Side-chain changes in a nanobody designed against a Fibrobacter HPt domain-containing protein

The starting design is a 124-residue nanobody that rests all three of its CDR loops on a helical face of the target, an HPt domain-containing protein from Fibrobacter intestinalis. The structures and binding changes described here are computational predictions, not observations.

Target sequence: MLSLLERFLNKFAADRSIYEQLVKSLAEKDAKGALAASHSLKGMTANLSMLKLSELFARQVAFFRTDRFEEASAMMPEIDDEFHRMIVLIEE

Starting design: QVQLVESGGGLVQAGGSLRLSCAASGRTFGVYTMGWFRQAPGKEREFVAAINRLLDTTYYADSVKGRFTISRDNAKNTVYLQMNSLKPEDTAVYYCAAGHRLYRAYREEDYDYWGQGTQVTVSS

The predicted pose of the binder on its target:
Amino acid sequence: MLSLLERFLNKFAADRSIYEQLVKSLAEKDAKGALAASHSLKGMTANLSMLKLSELFARQVAFFRTDRFEEASAMMPEIDDEFHRMIVLIEE
Amino acid sequence: QVQLVESGGGLVQAGGSLRLSCAASGRTFGVYTMGWFRQAPGKEREFVAAINRLLDTTYYADSVKGRFTISRDNAKNTVYLQMNSLKPEDTAVYYCAAGHRLYRAYREEDYDYWGQGTQVTVSS
């Protein structure tokens, strides 16, 4: 039986997978792939009411769209802090 | 909920080698970093080494660089700490740690899960 909890966990699992894609795209200097992943994460985190994460990704997308790759990349410690906080909350 | 089990500790003479293992089990999805800390009697626990699964990067405390090597077996969710050229000052309880952080993973607060520790004793 698929519960609301199971549906939420499936959507969050997709978020984590795309987050890994973002991190790998940044490591490879793939600005197009990083933008696509960041933009997808902005929408998905908004749908899950993770509003702080969604705001961070919106700022990161704005950097990517204005050719400010290094500034977008420099956001990752802050994004990682918030993503980690959400992982811990969900596992508790 | 991740469980970490250390093994490989023991008594060794100075100049010798030991290999520590740490196996992770449970909900390991999104566990990106595993590492080792150590605590000598009467001292605070200190960072030793860490490996990042996703970025495939390693970090070492200055006191162990060139002597210790961290590695992993992704299929087994296991990390290893090869400790060579051991010195009496390496004597400590060694703790495995794991976390979801990709960045800034060299402080205790950067890790979410901890093992119970394994004793390493280096005699002169």

Numbering is sequential along each chain and follows no antibody scheme. In the binder's CDR1, Phe29 lies against target Arg16, and Tyr32 hydrogen-bonds to target Glu20. In CDR2, Arg53 forms a salt bridge with the same glutamate, while Leu54 and Leu55 cover target Val23. In CDR3, His100 meets target His84 and Ile87, Arg101 pairs with target Asp80 and Asp81, and the backbones of Leu102 and Tyr103 hydrogen-bond to Asp80. Binder Asp112 and Tyr113 add hydrogen bonds to target His84 and Glu91, respectively. Each round alters the template, meaning the best design so far.

Round 1 makes the change Tyr103Asn in CDR3, and the variant is predicted to bind worse. The tyrosine rests against target Met76 and Asp80, whereas with asparagine the nanobody cannot be placed reliably. A short polar amide probably cannot replace the ring's broad surface.

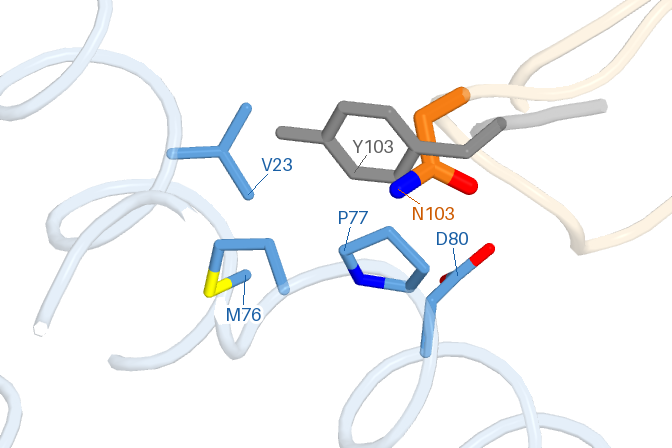
Tyr103Asn, with the old side chain in gray, the new one in orange, and target Val23, Met76, Pro77 and Asp80 in blue. Dashes in these pictures mark polar contacts in a single prediction; the text goes by what most predictions agree on, which may be fewer bonds.

In round 2, Arg101Gln in CDR3 leaves computed binding about the same. The neutral glutamine gives up the salt bridges to target Asp80 and Asp81 and only grazes Asp80 and His84, while binder Tyr113 loses its bond to target Glu91. These interactions may bring little net gain, and the template stays as it is.

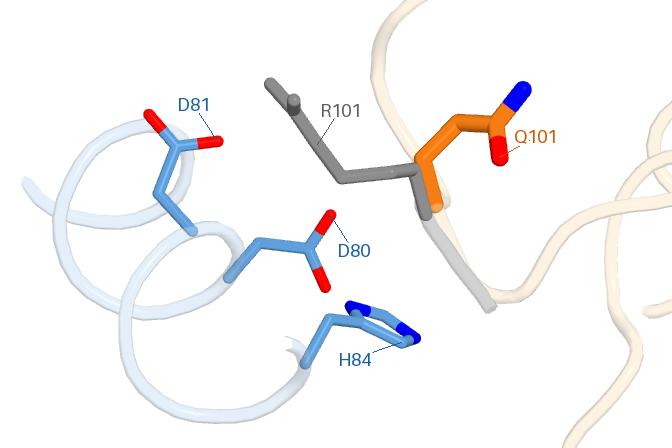
Arg101Gln beside target Asp80, Asp81 and His84.

Round 3 combines Arg27Asn in CDR1 with Tyr103Arg, and the modelled interaction gets weaker. Binder Arg27 has no consistent partner in the template, so losing the ring against target Met76 and Asp80 is the likelier cause. However, the variant has no dependable pose, and the two effects cannot be separated.

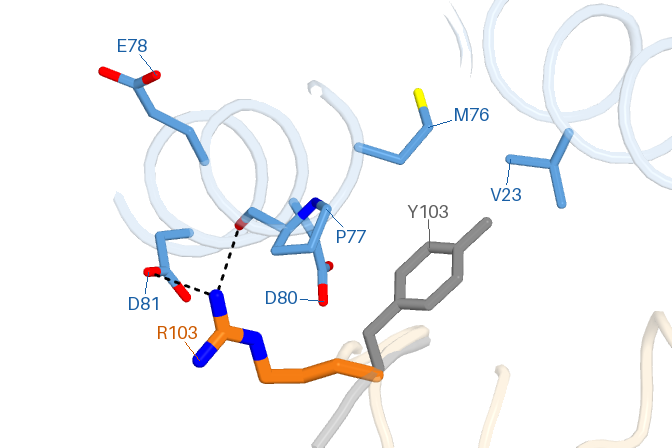
Tyr103Arg with nearby target residues, including Met76, Glu78, Asp80 and Asp81.

For Leu54Asp in CDR2, tested in round 4, the predicted effect is negative. The leucine lies across target Glu20, Val23 and Lys24. The variant's position is uncertain, but aspartate would plausibly remove nonpolar cover from Val23 and bring a like charge toward Glu20.

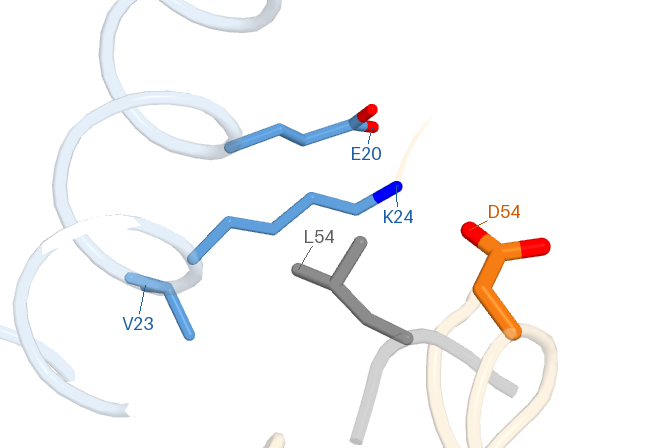
Leu54Asp, overlaid on the template's pose, with target Glu20, Val23 and Lys24.

Round 5 tries Phe29Leu in CDR1, and computed binding goes down. Phe29 touches target Arg16 and shares a backbone hydrogen bond with it. Leucine keeps the position hydrophobic without the flat ring, but no clear binding arrangement emerges to show what is lost.

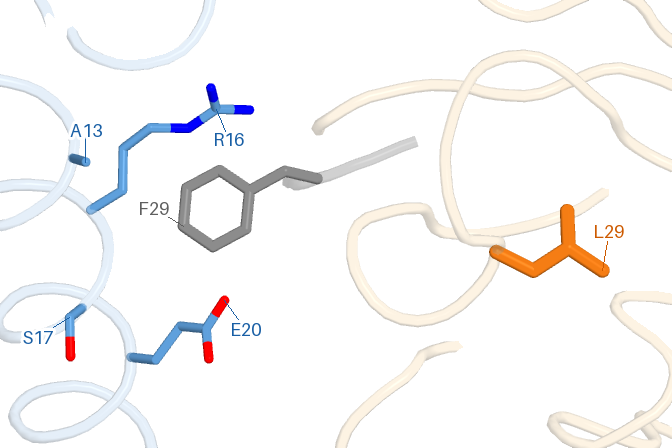
Phe29Leu, superimposed on the template's pose, near target Ala13, Arg16, Ser17 and Glu20.

The Tyr32Phe variant of round 6 is expected to be a weaker binder. This CDR1 change removes only a hydroxyl, yet the nanobody no longer settles convincingly on the target. The hydroxyl's hydrogen bond to target Glu20 therefore appears to matter. The starting design remains the template.

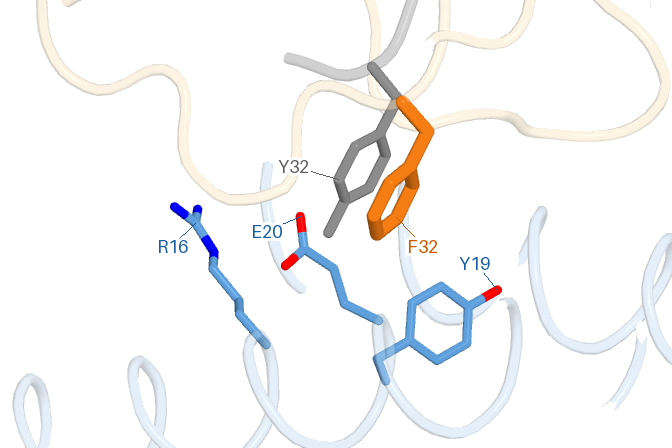
Tyr32Phe alongside target Arg16, Tyr19 and Glu20.

Round 7 pairs His100Tyr with Arg101Lys in CDR3, and the modelled interaction gets stronger. Tyr100 keeps the histidine's contacts with target His84 and Ile87 and also reaches Arg16. Lys101 still lies against target His84 and retains the salt bridge to Asp81, though not to Asp80. Elsewhere, binder Phe29 and Tyr103 gain contact with target Ala14 and Val23, respectively, and binder Tyr113 loses its bond to target Glu91. The larger ring may fill the site better, but neither change is tested alone. Both enter the template.

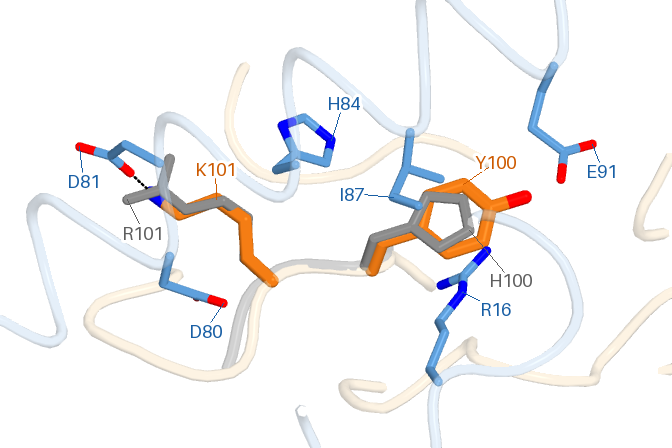
His100Tyr and Arg101Lys with target Arg16, Asp80, Asp81, His84, Ile87 and Glu91.

With Phe29Ser in round 8, computed binding goes up. In this template the phenylalanine sits against target Ala14 and Asp15, whereas serine only brushes Arg16. The contacts do not explain the gain. A small polar residue may let CDR1 settle more easily than leucine would, although the two are tested in different templates. Ser29 is carried forward.

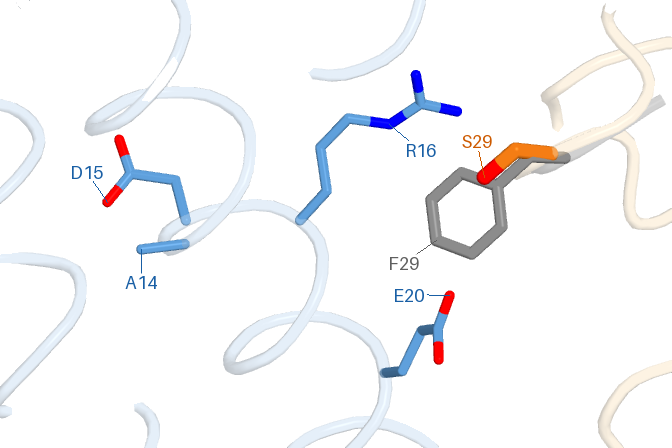
Phe29Ser near target Ala14, Asp15, Arg16 and Glu20.

Round 9 introduces Leu55Arg in CDR2, and the predicted effect is negative. The leucine now spans target Val23, Lys24 and Ala27, of which arginine keeps only Val23. A positive charge probably fits poorly on a largely nonpolar patch beside a lysine. Farther away, binder Arg27 loses a salt bridge that it makes to target Glu91 in this template, binder Tyr100 leaves target His84, and binder Tyr103 trades target Val23 for Pro77.

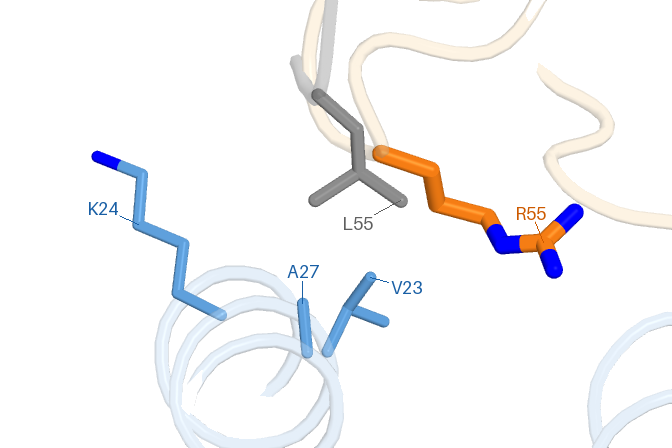
Leu55Arg next to target Val23, Lys24 and Ala27.

Tyr103Leu, in round 10, is predicted to bind far worse. Leucine preserves the contacts with target Met76 and Asp80, including the backbone hydrogen bond, but no longer reaches Val23. It picks up target Pro77, which binder Arg104 loses. Hydrophobic character alone seems insufficient, perhaps because spanning Val23 and Met76 takes the longer, aromatic side chain.

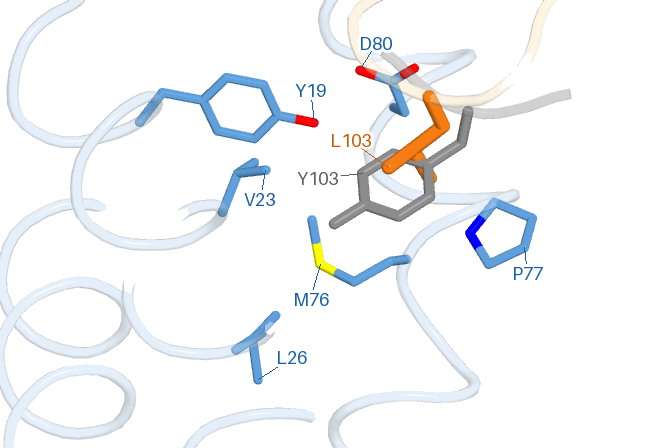
Tyr103Leu among target Tyr19, Val23, Leu26, Met76, Pro77 and Asp80.

In round 11, Asp112Tyr in CDR3 makes the modelled interaction weaker. The aspartate lies against target His84 and hydrogen-bonds to it, while tyrosine finds no lasting partner. Binder Gly30 also loses a backbone hydrogen bond to target Arg16. A new contact from binder Tyr32 to Arg16 and a backbone bond from binder Tyr100 to His84 apparently do not compensate.

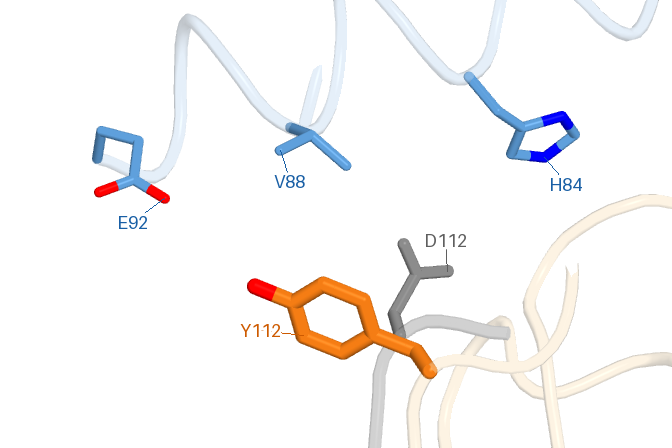
Asp112Tyr with target His84, Val88 and Glu92.

Round 12 tests Tyr103Thr, and computed binding drops sharply. Threonine still touches target Met76 and Asp80, keeps the backbone bond and even adds a side-chain hydrogen bond to Asp80. Like leucine, however, it loses target Val23, which suggests that the ring's reach is worth more than an added polar bond.

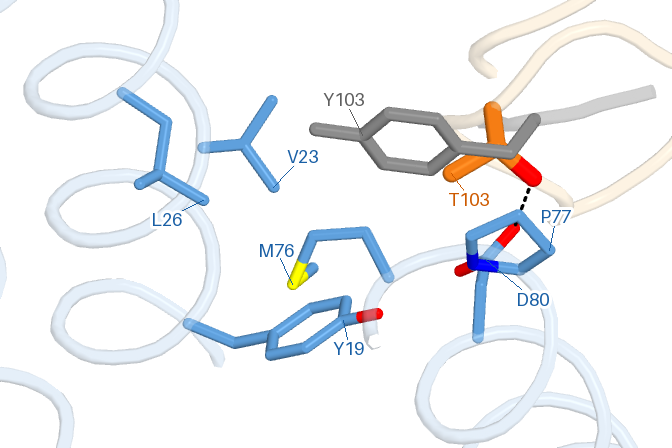
Tyr103Thr shown with target Tyr19, Val23, Leu26, Met76, Pro77 and Asp80.

The change in round 13, Tyr100Val, is expected to give a weaker binder. Tyrosine contacts target His84 and Ile87, but the short, branched valine reaches only His84, so size probably matters here. The salt bridge from binder Arg27 to target Glu91 also disappears, while binder Tyr103 gains contact with target Pro77.

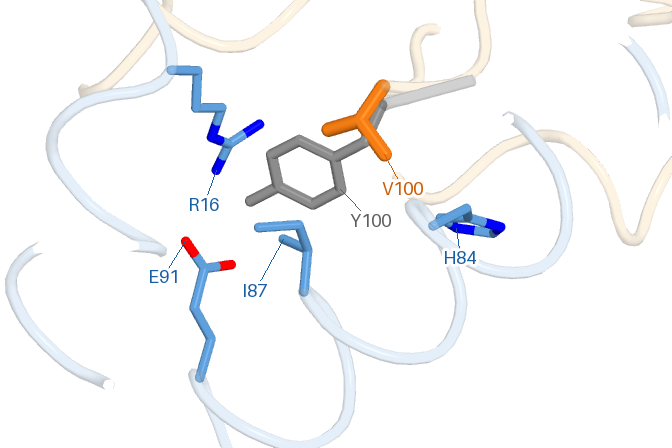
Tyr100Val beside target Arg16, His84, Ile87 and Glu91.

Round 14 applies Arg27Glu and Tyr103Gly together, and the predicted effect is strongly negative. Glutamate reverses the charge that pairs with target Glu91, and glycine removes the side chain lying across target Val23, Met76 and Asp80. Either could contribute, and the variant yields no trustworthy pose. The template is still the design from round 8.

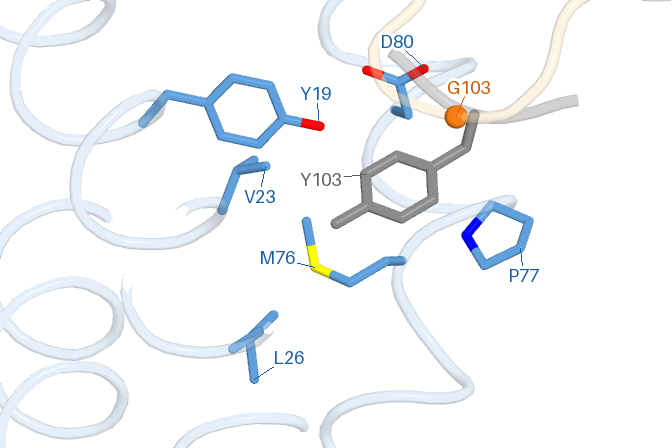
Tyr103Gly, placed on the template's pose, with target residues including Val23, Met76 and Asp80.

In round 15, the CDR2 variant Arg53Trp is predicted to bind better. Arg53 no longer holds its original salt bridge to target Glu20 in this template, and tryptophan likewise has no persistent contact. Binder Gly30 loses its backbone bond to target Arg16, and binder Tyr100 loses contact with target His84. The contacts thus do not explain the gain, which may arise indirectly through loop shape. Trp53 joins the template.

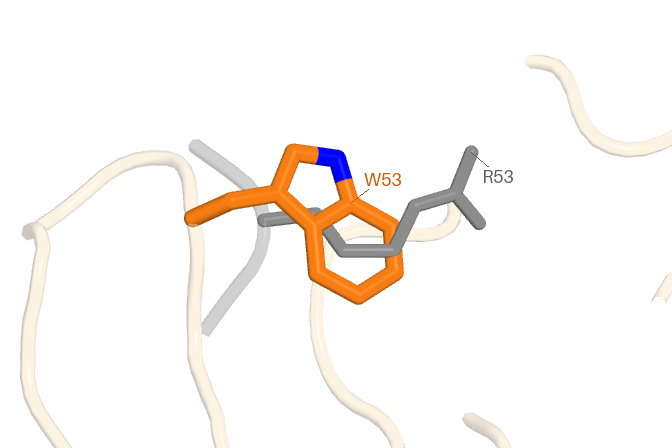
Arg53Trp, with no target residue near enough to be drawn.

Round 16 makes the change Asp112Thr, and the modelled interaction gets much weaker. Threonine, like tyrosine before it, fails to hold target His84, and binder Asp110 now approaches the like charge of target Asp81. Since both a large and a small neutral residue lose the contact, the carboxylate itself is probably what suits the histidine. Asp112 is retained.

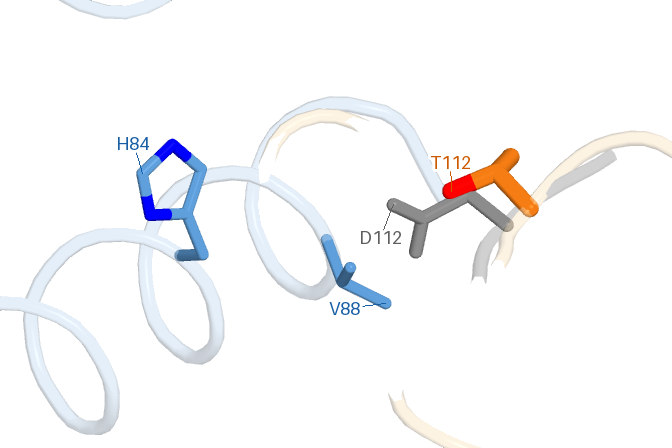
Asp112Thr near target His84 and Val88.

The best design overall comes from round 15. It carries Phe29Ser, Arg53Trp, His100Tyr and Arg101Lys, has a confidently modelled interface, and is predicted to bind far better than the starting design.

Final design: QVQLVESGGGLVQAGGSLRLSCAASGRTSGVYTMGWFRQAPGKEREFVAAINWLLDTTYYADSVKGRFTISRDNAKNTVYLQMNSLKPEDTAVYYCAAGYKLYRAYREEDYDYWGQGTQVTVSS

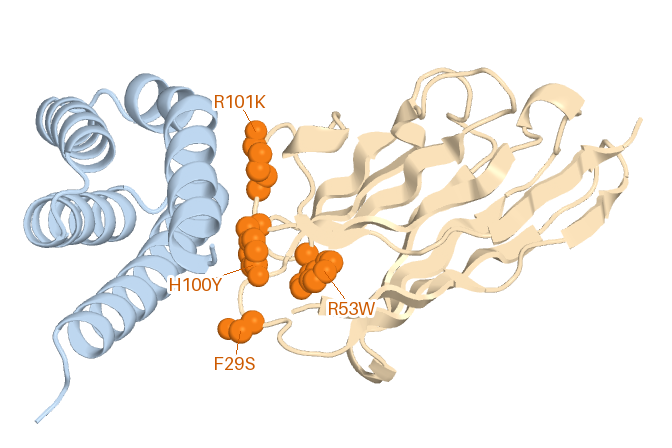
The whole final complex, with the target in pale blue, the binder in pale orange, and side chains that differ from the start as orange spheres.

Against this target, the predictions favor nonpolar cover around Val23, flanked by specific polar bonds. Binder Leu54, Leu55, Leu102 and Tyr103 supply the cover, with the Tyr103 ring extending to target Met76 and the backbones of 102 and 103 holding target Asp80. On the flanks, the preferred residues are a tyrosine at 32 to bond with target Glu20 and an aspartate at 112 to bond with target His84. A large aromatic residue at 100 reaches target Ile87 and is favored together with lysine at 101, although glutamine's neutral result suggests that the charge at 101 is not essential. Serine at 29 and tryptophan at 53 are also favored, despite making little or no direct contact. The predictions argue against aspartate at 54, arginine at 55, leucine at 29 and valine at 100, against removing the hydroxyl at 32, and above all against replacing Tyr103 or Asp112.